User: An arginine, long and positively charged, stands out among the largely nonpolar helix residues at this site on the phosphocarrier protein HPr from Carboxydocella.

The target sequence is MVQQTAAVKNPTGLHARPAALLIQAASRFKADIRLAKGEKEVDARSLMGILTLTARPGDILTVKASGEDAAQAVATITTLVQSPLDEM

The starting nanobody is DVQLQASGGGSVQAGGSLRLSCVASQNVLAFLEMGWYRQVPGSQRERVALIENRRIEYAGSVEGRFTISRDNAKNSIYLQMNNLKPEDSAVYYCRAVLLRSYWGQGTQVTVSS

The predicted pose of the binder on its target:
């Protein structure tokens, strides 16, 4: 299990389009990737799951992954969470 | 926000070697793709080497002579260029891809006979 925290940087949080971008990136990996906020933990490939987090700018998420490419998956997803996704 | 800085170019005799470096301002492990491209004046940029997740690809003209590698601790990728030929002379650029492409400034490689 590899994990890292990331602060949400996107000005509008993780609504449908930013969530879709995260899912697109997550789909490049074989690892099982999870996003957590507090006690909630969801599948990084689940649109409804990500939306359920209600992540807002400044919220701290934990990115978790397990599998053969977990280190790269965590690095990629934490970088995207910390990116201005509305502009990408 | 992503910055790439390429270095290591120079002049070398045919048959010689050079090692190019590209340092990223962010974790290189995070990029979906990184690679090296080259361009001679009047031509389009051509791909030389690519590293994508666990896959490495080379242009046929450099395969067996060039090696791309990644050093996550130094946030860098490298291009080891062996048995250089005059036709390898070009400006070399590094590229990183996340949701868009980012390019370094070029570094000149000149191979003389």
């Amino acid at each position: 299990m590899v994990q890292q925290t990331a602060a949400v940087k996107n000005p509008t949080g993780l609504h449908a389009r930013p969530a879709a971008l995260l899912i697109q990136a997550a789909s490049r990996f074989k690892a099982d990737i999870r996003l957590a906020k507090g006690e909630k933990e969801v599948d990084a490939r689940s649109l409804m799951g990500i939306l359920t987090l209600t992540a807002r700018p400044g919220d701290i998420l934990t990115v978790k992954a397990s599998g053969e490419d977990a280190a790269q998956a965590v690095a990629t997803i934490t970088t995207l969470v910390q990116s201005p996704l509305d502009e990408m | 926000d992503v910055q790439l800085q390429a270095s290591g170019g120079g002049s070398v005799q045919a048959g010689g070697s050079l090692r190019l470096s590209c340092v990223a301002s962010q974790n290189v492990l995070a990029f979906l793709e990184m690679g090296w491209y080259r361009q001679v004046p009047g031509s389009q940029r051509e791909r030389v080497a690519l590293i994508e997740n666990r896959r490495i690809e080379y242009a046929g003209s450099v395969e067996g002579r060039f090696t791309i590698s990644r050093d996550n601790a130094k946030n860098s990728i490298y291009l080891q260029m062996n048995n250089l030929k005059p036709e390898d002379s070009a400006v070399y650029y590094c590229r990183a891809v996340l949701l868009r492409s980012y390019w370094g400034q070029g570094t000149q490689v000149t191979v003389s006979s």

How do they meet?

Reply: Every structure and binding effect here is computed, not measured. Numbering runs sequentially along each chain, with no antibody scheme. In the nanobody's CDR1 loop, Leu29, Ala30 and Phe31 lie along the target helix spanning Ala71 to Thr79, while Leu32 rests against target Arg28 and Phe29. CDR2's Arg54 forms a salt bridge with target Glu68. CDR3's Leu98 and Leu99 share target Leu80, and Leu99 also reaches target Leu21 and Met88. Each trial mutates the incumbent, the best nanobody so far.

User: Do Leu29→Phe, Leu32→Glu, Arg54→Gly and Leu99→Tyr together leave predicted binding unchanged?

Reply: No, it falls sharply, and no reliable pose emerges. Two contacting leucines become bulky rings, a third becomes charged beside target Phe29, and glycine cannot pair with target Glu68. Their separate effects are unknown.

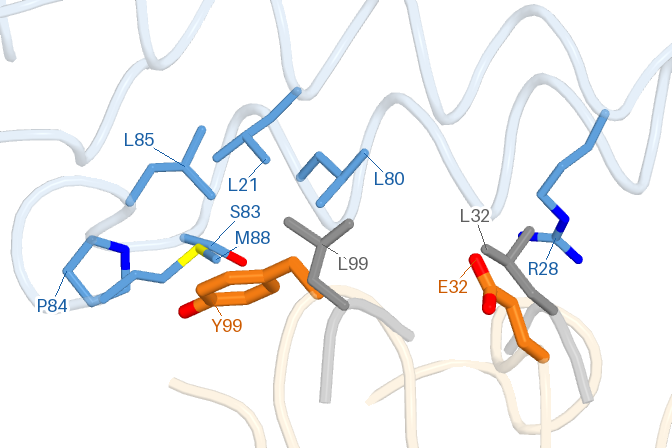
Leu99→Tyr and Leu32→Glu near target Leu21, Arg28 and Leu80, with old side chains gray, new ones orange and target residues blue. Dashes in these pictures mark polar contacts in a single prediction; a bond that most other predictions lack is treated as absent in the text.

User: Is Asn27→Ser, Ala30→Ile, Phe31→Asp and Glu52→Gln an upgrade over the incumbent?

Reply: No, it's a large predicted downgrade, with no dependable pose. Asn27 and Glu52 only graze the target, but the backbones of Ala30 and Phe31 hydrogen-bond to target Thr76 and Gln72. Changing their side chains may displace that stretch of CDR1.

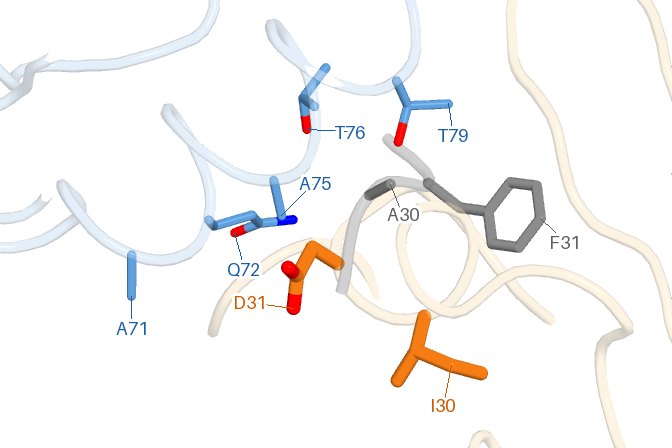
Ala30→Ile and Phe31→Asp overlaid on the incumbent's pose, near target Gln72 and Thr76.

User: Does the Ser101→Asp variant retain less affinity?

Reply: No, it is expected to retain about the same. Neither side chain makes lasting target contact from this CDR3 position, so the added charge presumably has little to act on. The starting design stays.

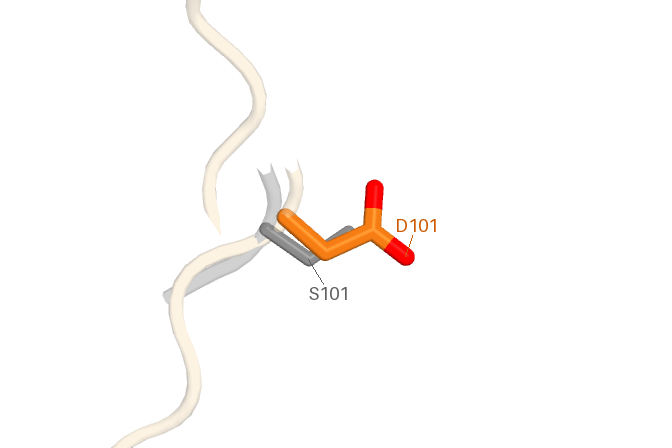
Ser101→Asp, with no target residue close enough to draw.

User: True or false: combining Met34→Val, Arg54→Thr, Leu99→Val and Ser101→Asp changes binding very little.

Reply: False; predicted binding improves, and all four carry forward in the new incumbent. Thr54 gives up the salt bridge to target Glu68, and Val99 keeps target Met88 but loses Leu21 and Leu80. Positions 34 and 101 remain out of contact. These losses don't explain the gain, and no single mutation can take credit, but the lost contacts appear dispensable.

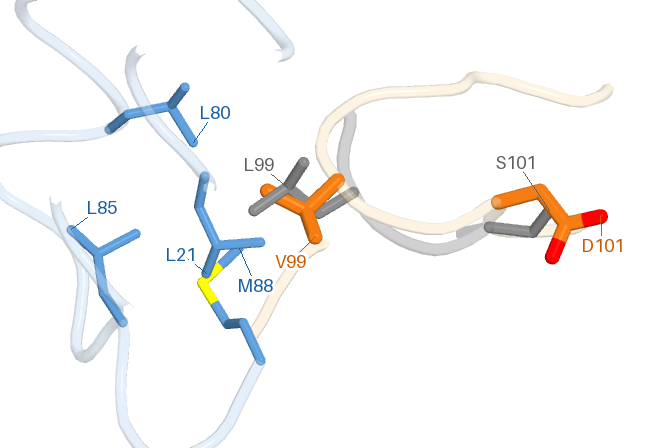
Leu99→Val and Ser101→Asp, with target Leu21, Leu80 and Met88.

User: Do Leu29→Asn, Ala30→His, Glu33→Trp and Val99→Met leave binding unchanged?

Reply: No, predicted binding drops steeply and the pose becomes uncertain. Ala30's methyl group sits against target Ala75 and Thr79, where histidine may not fit. The set also makes Leu29's contact polar, removes a negative charge near target Arg28 and lengthens the side chain facing target Met88.

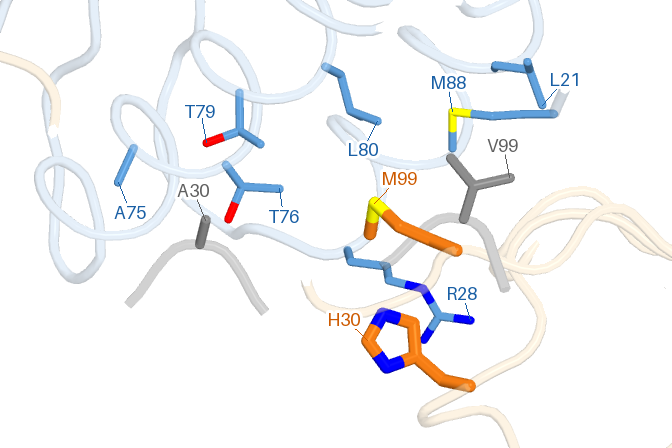
Val99→Met and Ala30→His near target Ala75, Thr79 and Met88.

User: Is Ala30→Ile, Asn53→Phe, Val99→Ile and Asp101→Ser an upgrade?

Reply: No, it's a severe downgrade in the predictions, without a credible pose. Position 101 has already seemed indifferent to serine versus aspartate. Crowding is likelier, since the other three side chains grow, including Asn53, which brushes target Asp69 and Gln72.

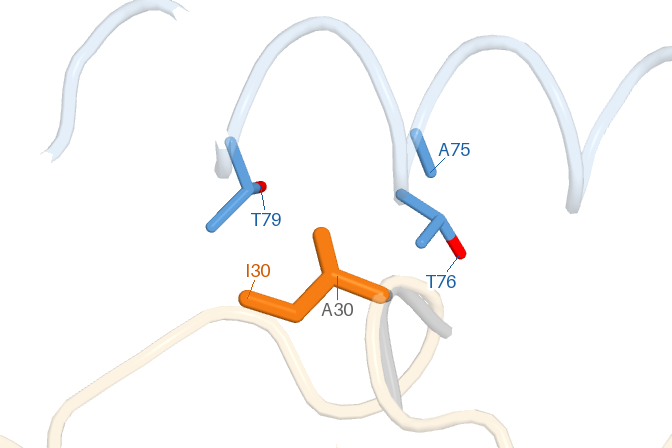
Ala30→Ile overlaid on the incumbent's pose, beside target Ala75, Thr76 and Thr79.

User: Does the variant with Glu33→Leu, Leu98→Phe, Val99→His and Tyr102→Phe retain less affinity?

Reply: Yes, far less is predicted, and its placement is unresolved. Rings replace the aliphatic side chains touching target Leu80 and Met88, perhaps spoiling their fit. Glu33 also loses its charge near target Arg28, and Tyr102 its hydroxyl at the interface's edge.

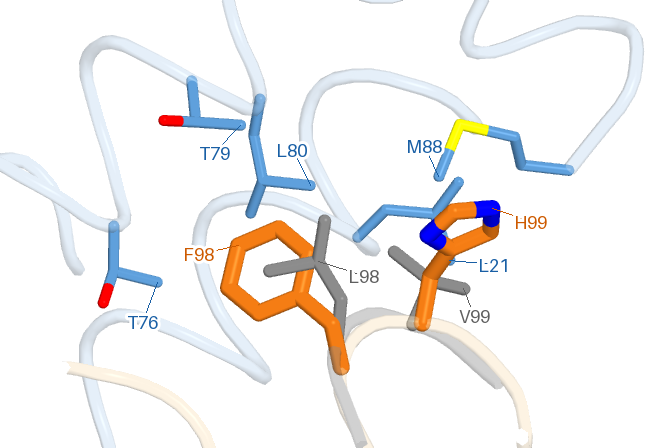
Leu98→Phe and Val99→His overlaid on the incumbent's pose, near target Leu80 and Met88.

User: True or false: Leu29→Met, Ala30→Ile, Leu32→Met and Asn53→Tyr change binding very little.

Reply: False; computed binding deteriorates badly, leaving no trustworthy pose. Methionine keeps positions 29 and 32 hydrophobic but changes their shape, and Leu32 now fits against target Thr76 as well as Arg28 and Phe29. Enlarging Ala30 and Asn53 could also obstruct the approach.

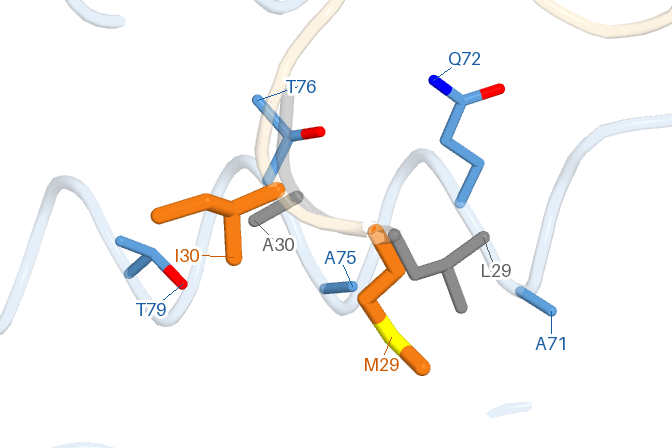
Ala30→Ile and Leu29→Met overlaid on the incumbent's pose, along target Gln72, Ala75 and Thr76.

User: Do Gln26→Glu, Leu29→Met, Ala30→Leu and Glu33→Phe leave binding unchanged?

Reply: No, modelled binding goes far down, with no settled pose. Gln26 only skims target Thr79, and Glu33 target Arg28. The recurring suspect is a larger residue 30, which could push its own backbone away from target Thr76, though that mutation is not isolated.

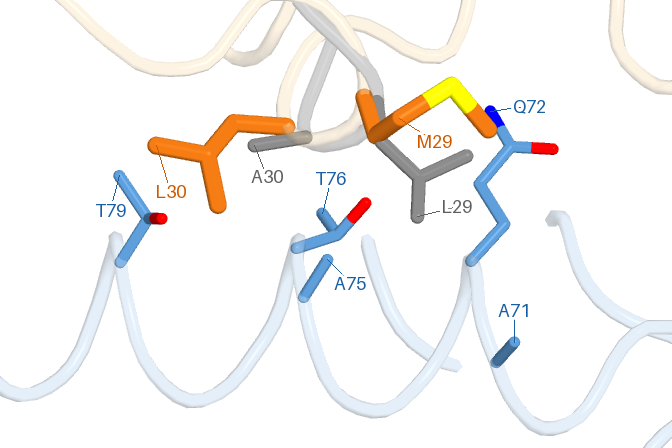
Ala30→Leu and Leu29→Met overlaid on the incumbent's pose, near target Ala75, Thr76 and Thr79.

User: Is Leu32→Arg alone an upgrade?

Reply: No, it's a predicted downgrade. Arginine still lies against target Arg28 but loses target Phe29 and Thr76, and the nanobody's Glu52 loses a salt bridge to Arg28. New contacts from Asp1, Gln26 and Leu29 to target Pro84, Thr79 and Ala71, respectively, don't compensate. The likely costs are lost nonpolar packing and two positive charges side by side.

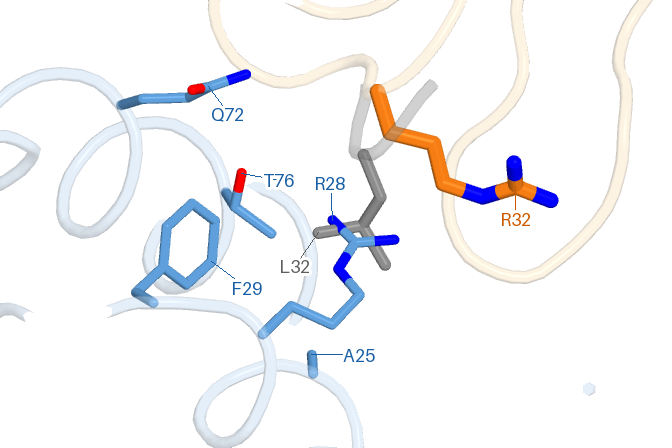
Leu32→Arg beside target Arg28, Phe29 and Thr76.

User: Does the variant with Leu29→Phe, Ala30→Thr, Asn53→His and Val99→Leu retain less affinity?

Reply: Yes, much less by prediction, and no convincing pose remains. Leu99 fits in the starting design, so suspicion falls more on the others. Phenylalanine and threonine add bulk against target Ala75, and histidine does so near target Asp69.

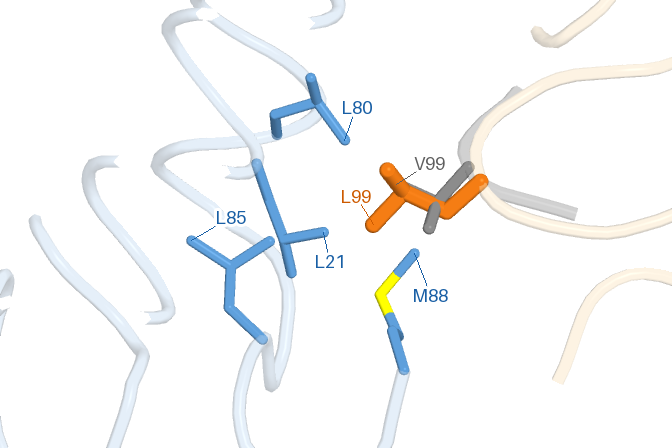
Val99→Leu overlaid on the incumbent's pose, near target Leu21, Leu80 and Met88.

User: True or false: Leu29→Val, Asn53→Leu, Leu98→Gly and Tyr102→Asp change binding very little.

Reply: False; predicted binding deteriorates greatly, and the complex is poorly defined. Glycine removes the side chain covering target Leu80, and valine shortens the reach toward target Gln72 and Ala75. Lost packing is a plausible cause, although Leu53 also cannot offer target Asp69 a side-chain hydrogen bond.

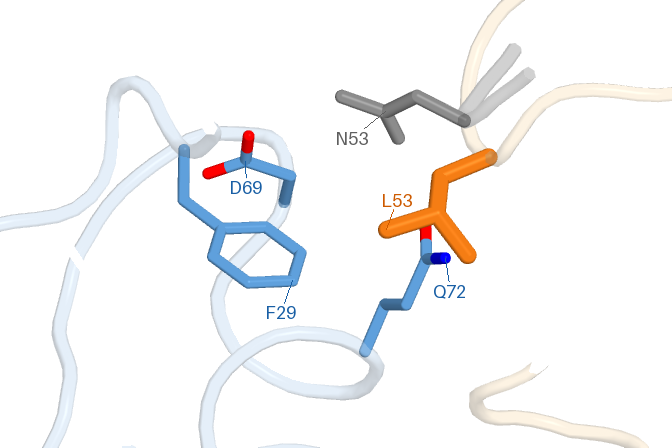
Asn53→Leu overlaid on the incumbent's pose, near target Phe29, Asp69 and Gln72.

User: Do Phe31→Tyr, Leu32→Lys, Asn53→Ser and Leu98→Ile leave binding unchanged?

Reply: No, it is predicted to plunge, with no reliable pose. Lysine puts a positive charge beside target Arg28, echoing the arginine trial. The other mutations look milder, but could disturb the contacts with target Gln72 and Leu80.

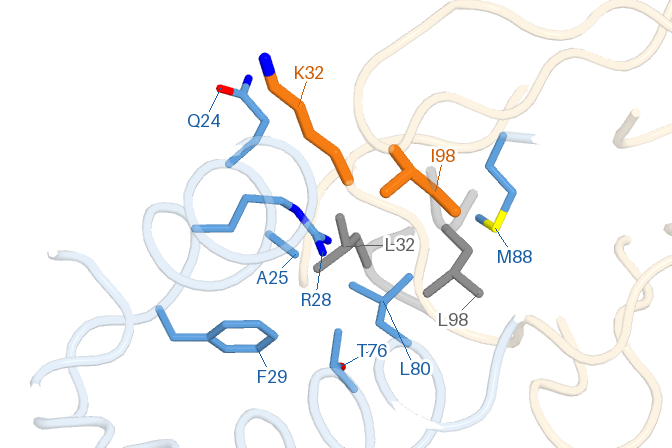
Leu32→Lys and Leu98→Ile near target Arg28, Phe29 and Leu80.

User: Is Leu32→Phe, Glu33→Asp, Asn53→Asp and Val99→Ala an upgrade?

Reply: No, it's a major computed downgrade, and the binding position is unclear. Phenylalanine may be too broad for Leu32's niche, and alanine too short for target Met88. Asp33 has less reach toward target Arg28, while Asp53 may repel target Asp69.

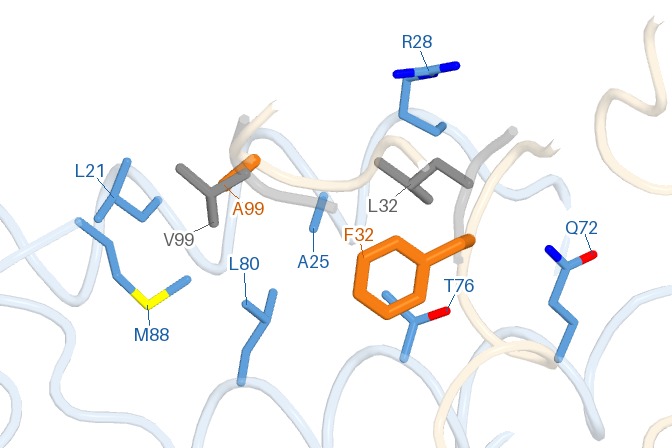
Leu32→Phe and Val99→Ala overlaid on the incumbent's pose, near target Arg28 and Met88.

User: Does the Val97→Tyr variant retain less affinity?

Reply: No, it is predicted to hold much more, and becomes the incumbent. Valine at this CDR3 position makes no lasting target contact, whereas tyrosine just reaches target Arg28. Neighboring Leu98 also gains contact with target Thr79. So light a touch hardly explains so large a gain; the ring may help seat the loop or steady the arginine.

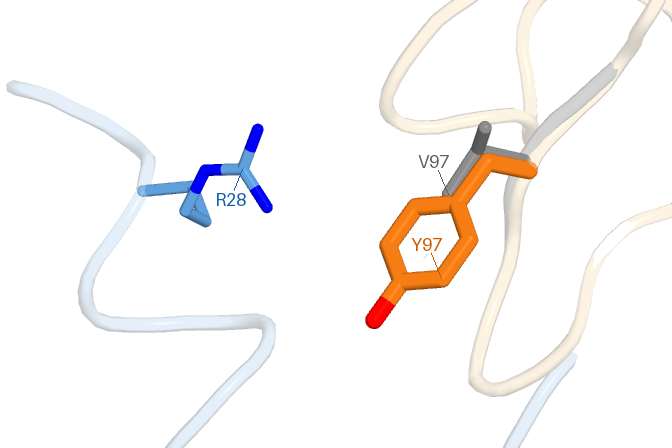
Val97→Tyr beside target Arg28.

User: True or false: Arg100→Leu changes binding very little.

Reply: False; predicted binding deteriorates sharply, and no dependable pose survives. Arg100 hydrogen-bonds to the backbone of target Glu87, which leucine's side chain cannot do. Since this is a lone mutation, it suggests that the arginine anchors CDR3.

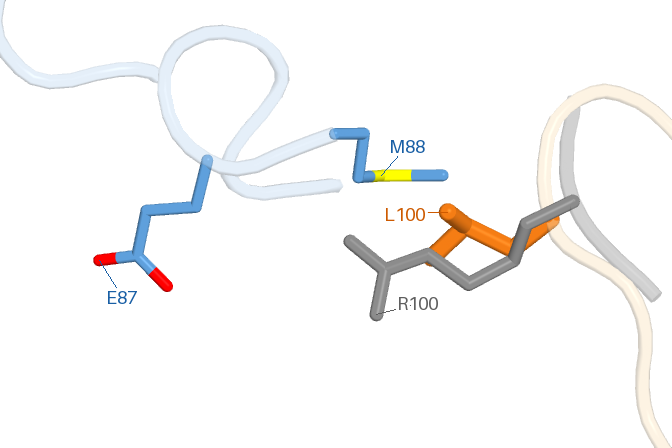
Arg100→Leu overlaid on the incumbent's pose, near target Glu87 and Met88.

User: Which design comes out best?

Reply: It carries Met34→Val, Arg54→Thr, Val97→Tyr, Leu99→Val and Ser101→Asp, and is predicted to bind far better than the start, with a confidently modelled interface.

Its sequence is DVQLQASGGGSVQAGGSLRLSCVASQNVLAFLEVGWYRQVPGSQRERVALIENTRIEYAGSVEGRFTISRDNAKNSIYLQMNNLKPEDSAVYYCRAYLVRDYWGQGTQVTVSS

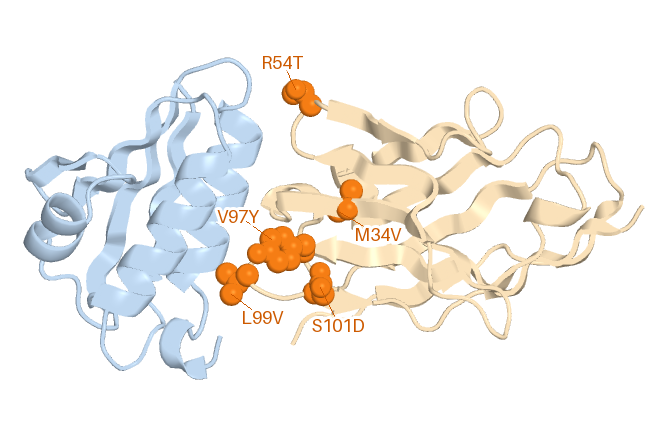
The whole final complex, with the target pale blue, the nanobody pale orange and side chains that differ from the start as orange spheres.

User: What does this target want from a binder?

Reply: The predictions favor a close-fitting nonpolar core with polar anchors around it. In CDR1, that means Leu29 against target Gln72 and Ala75, a small Ala30, and backbone hydrogen bonds from positions 30 and 31 to target Thr76 and Gln72. Leu32 nestles among target Ala25, Arg28, Phe29 and Thr76.

Target Arg28 is best met by the nanobody's acidic Glu33 and Glu52, both forming salt bridges in the final model, with Tyr97 nearby. Asn53 supplies a hydrogen bond to target Asp69. In CDR3, aliphatic Leu98 covers target Thr79 and Leu80, Val99 meets target Met88, and Arg100 holds the backbone of target Glu87.

Single mutations give the firmest guidance: favor tyrosine at 97, and avoid arginine at 32 or leucine at 100. Extra bulk at 30 and substitutions at 29, 33, 53 and 98 also look unfavorable, but that evidence comes only from combined mutations.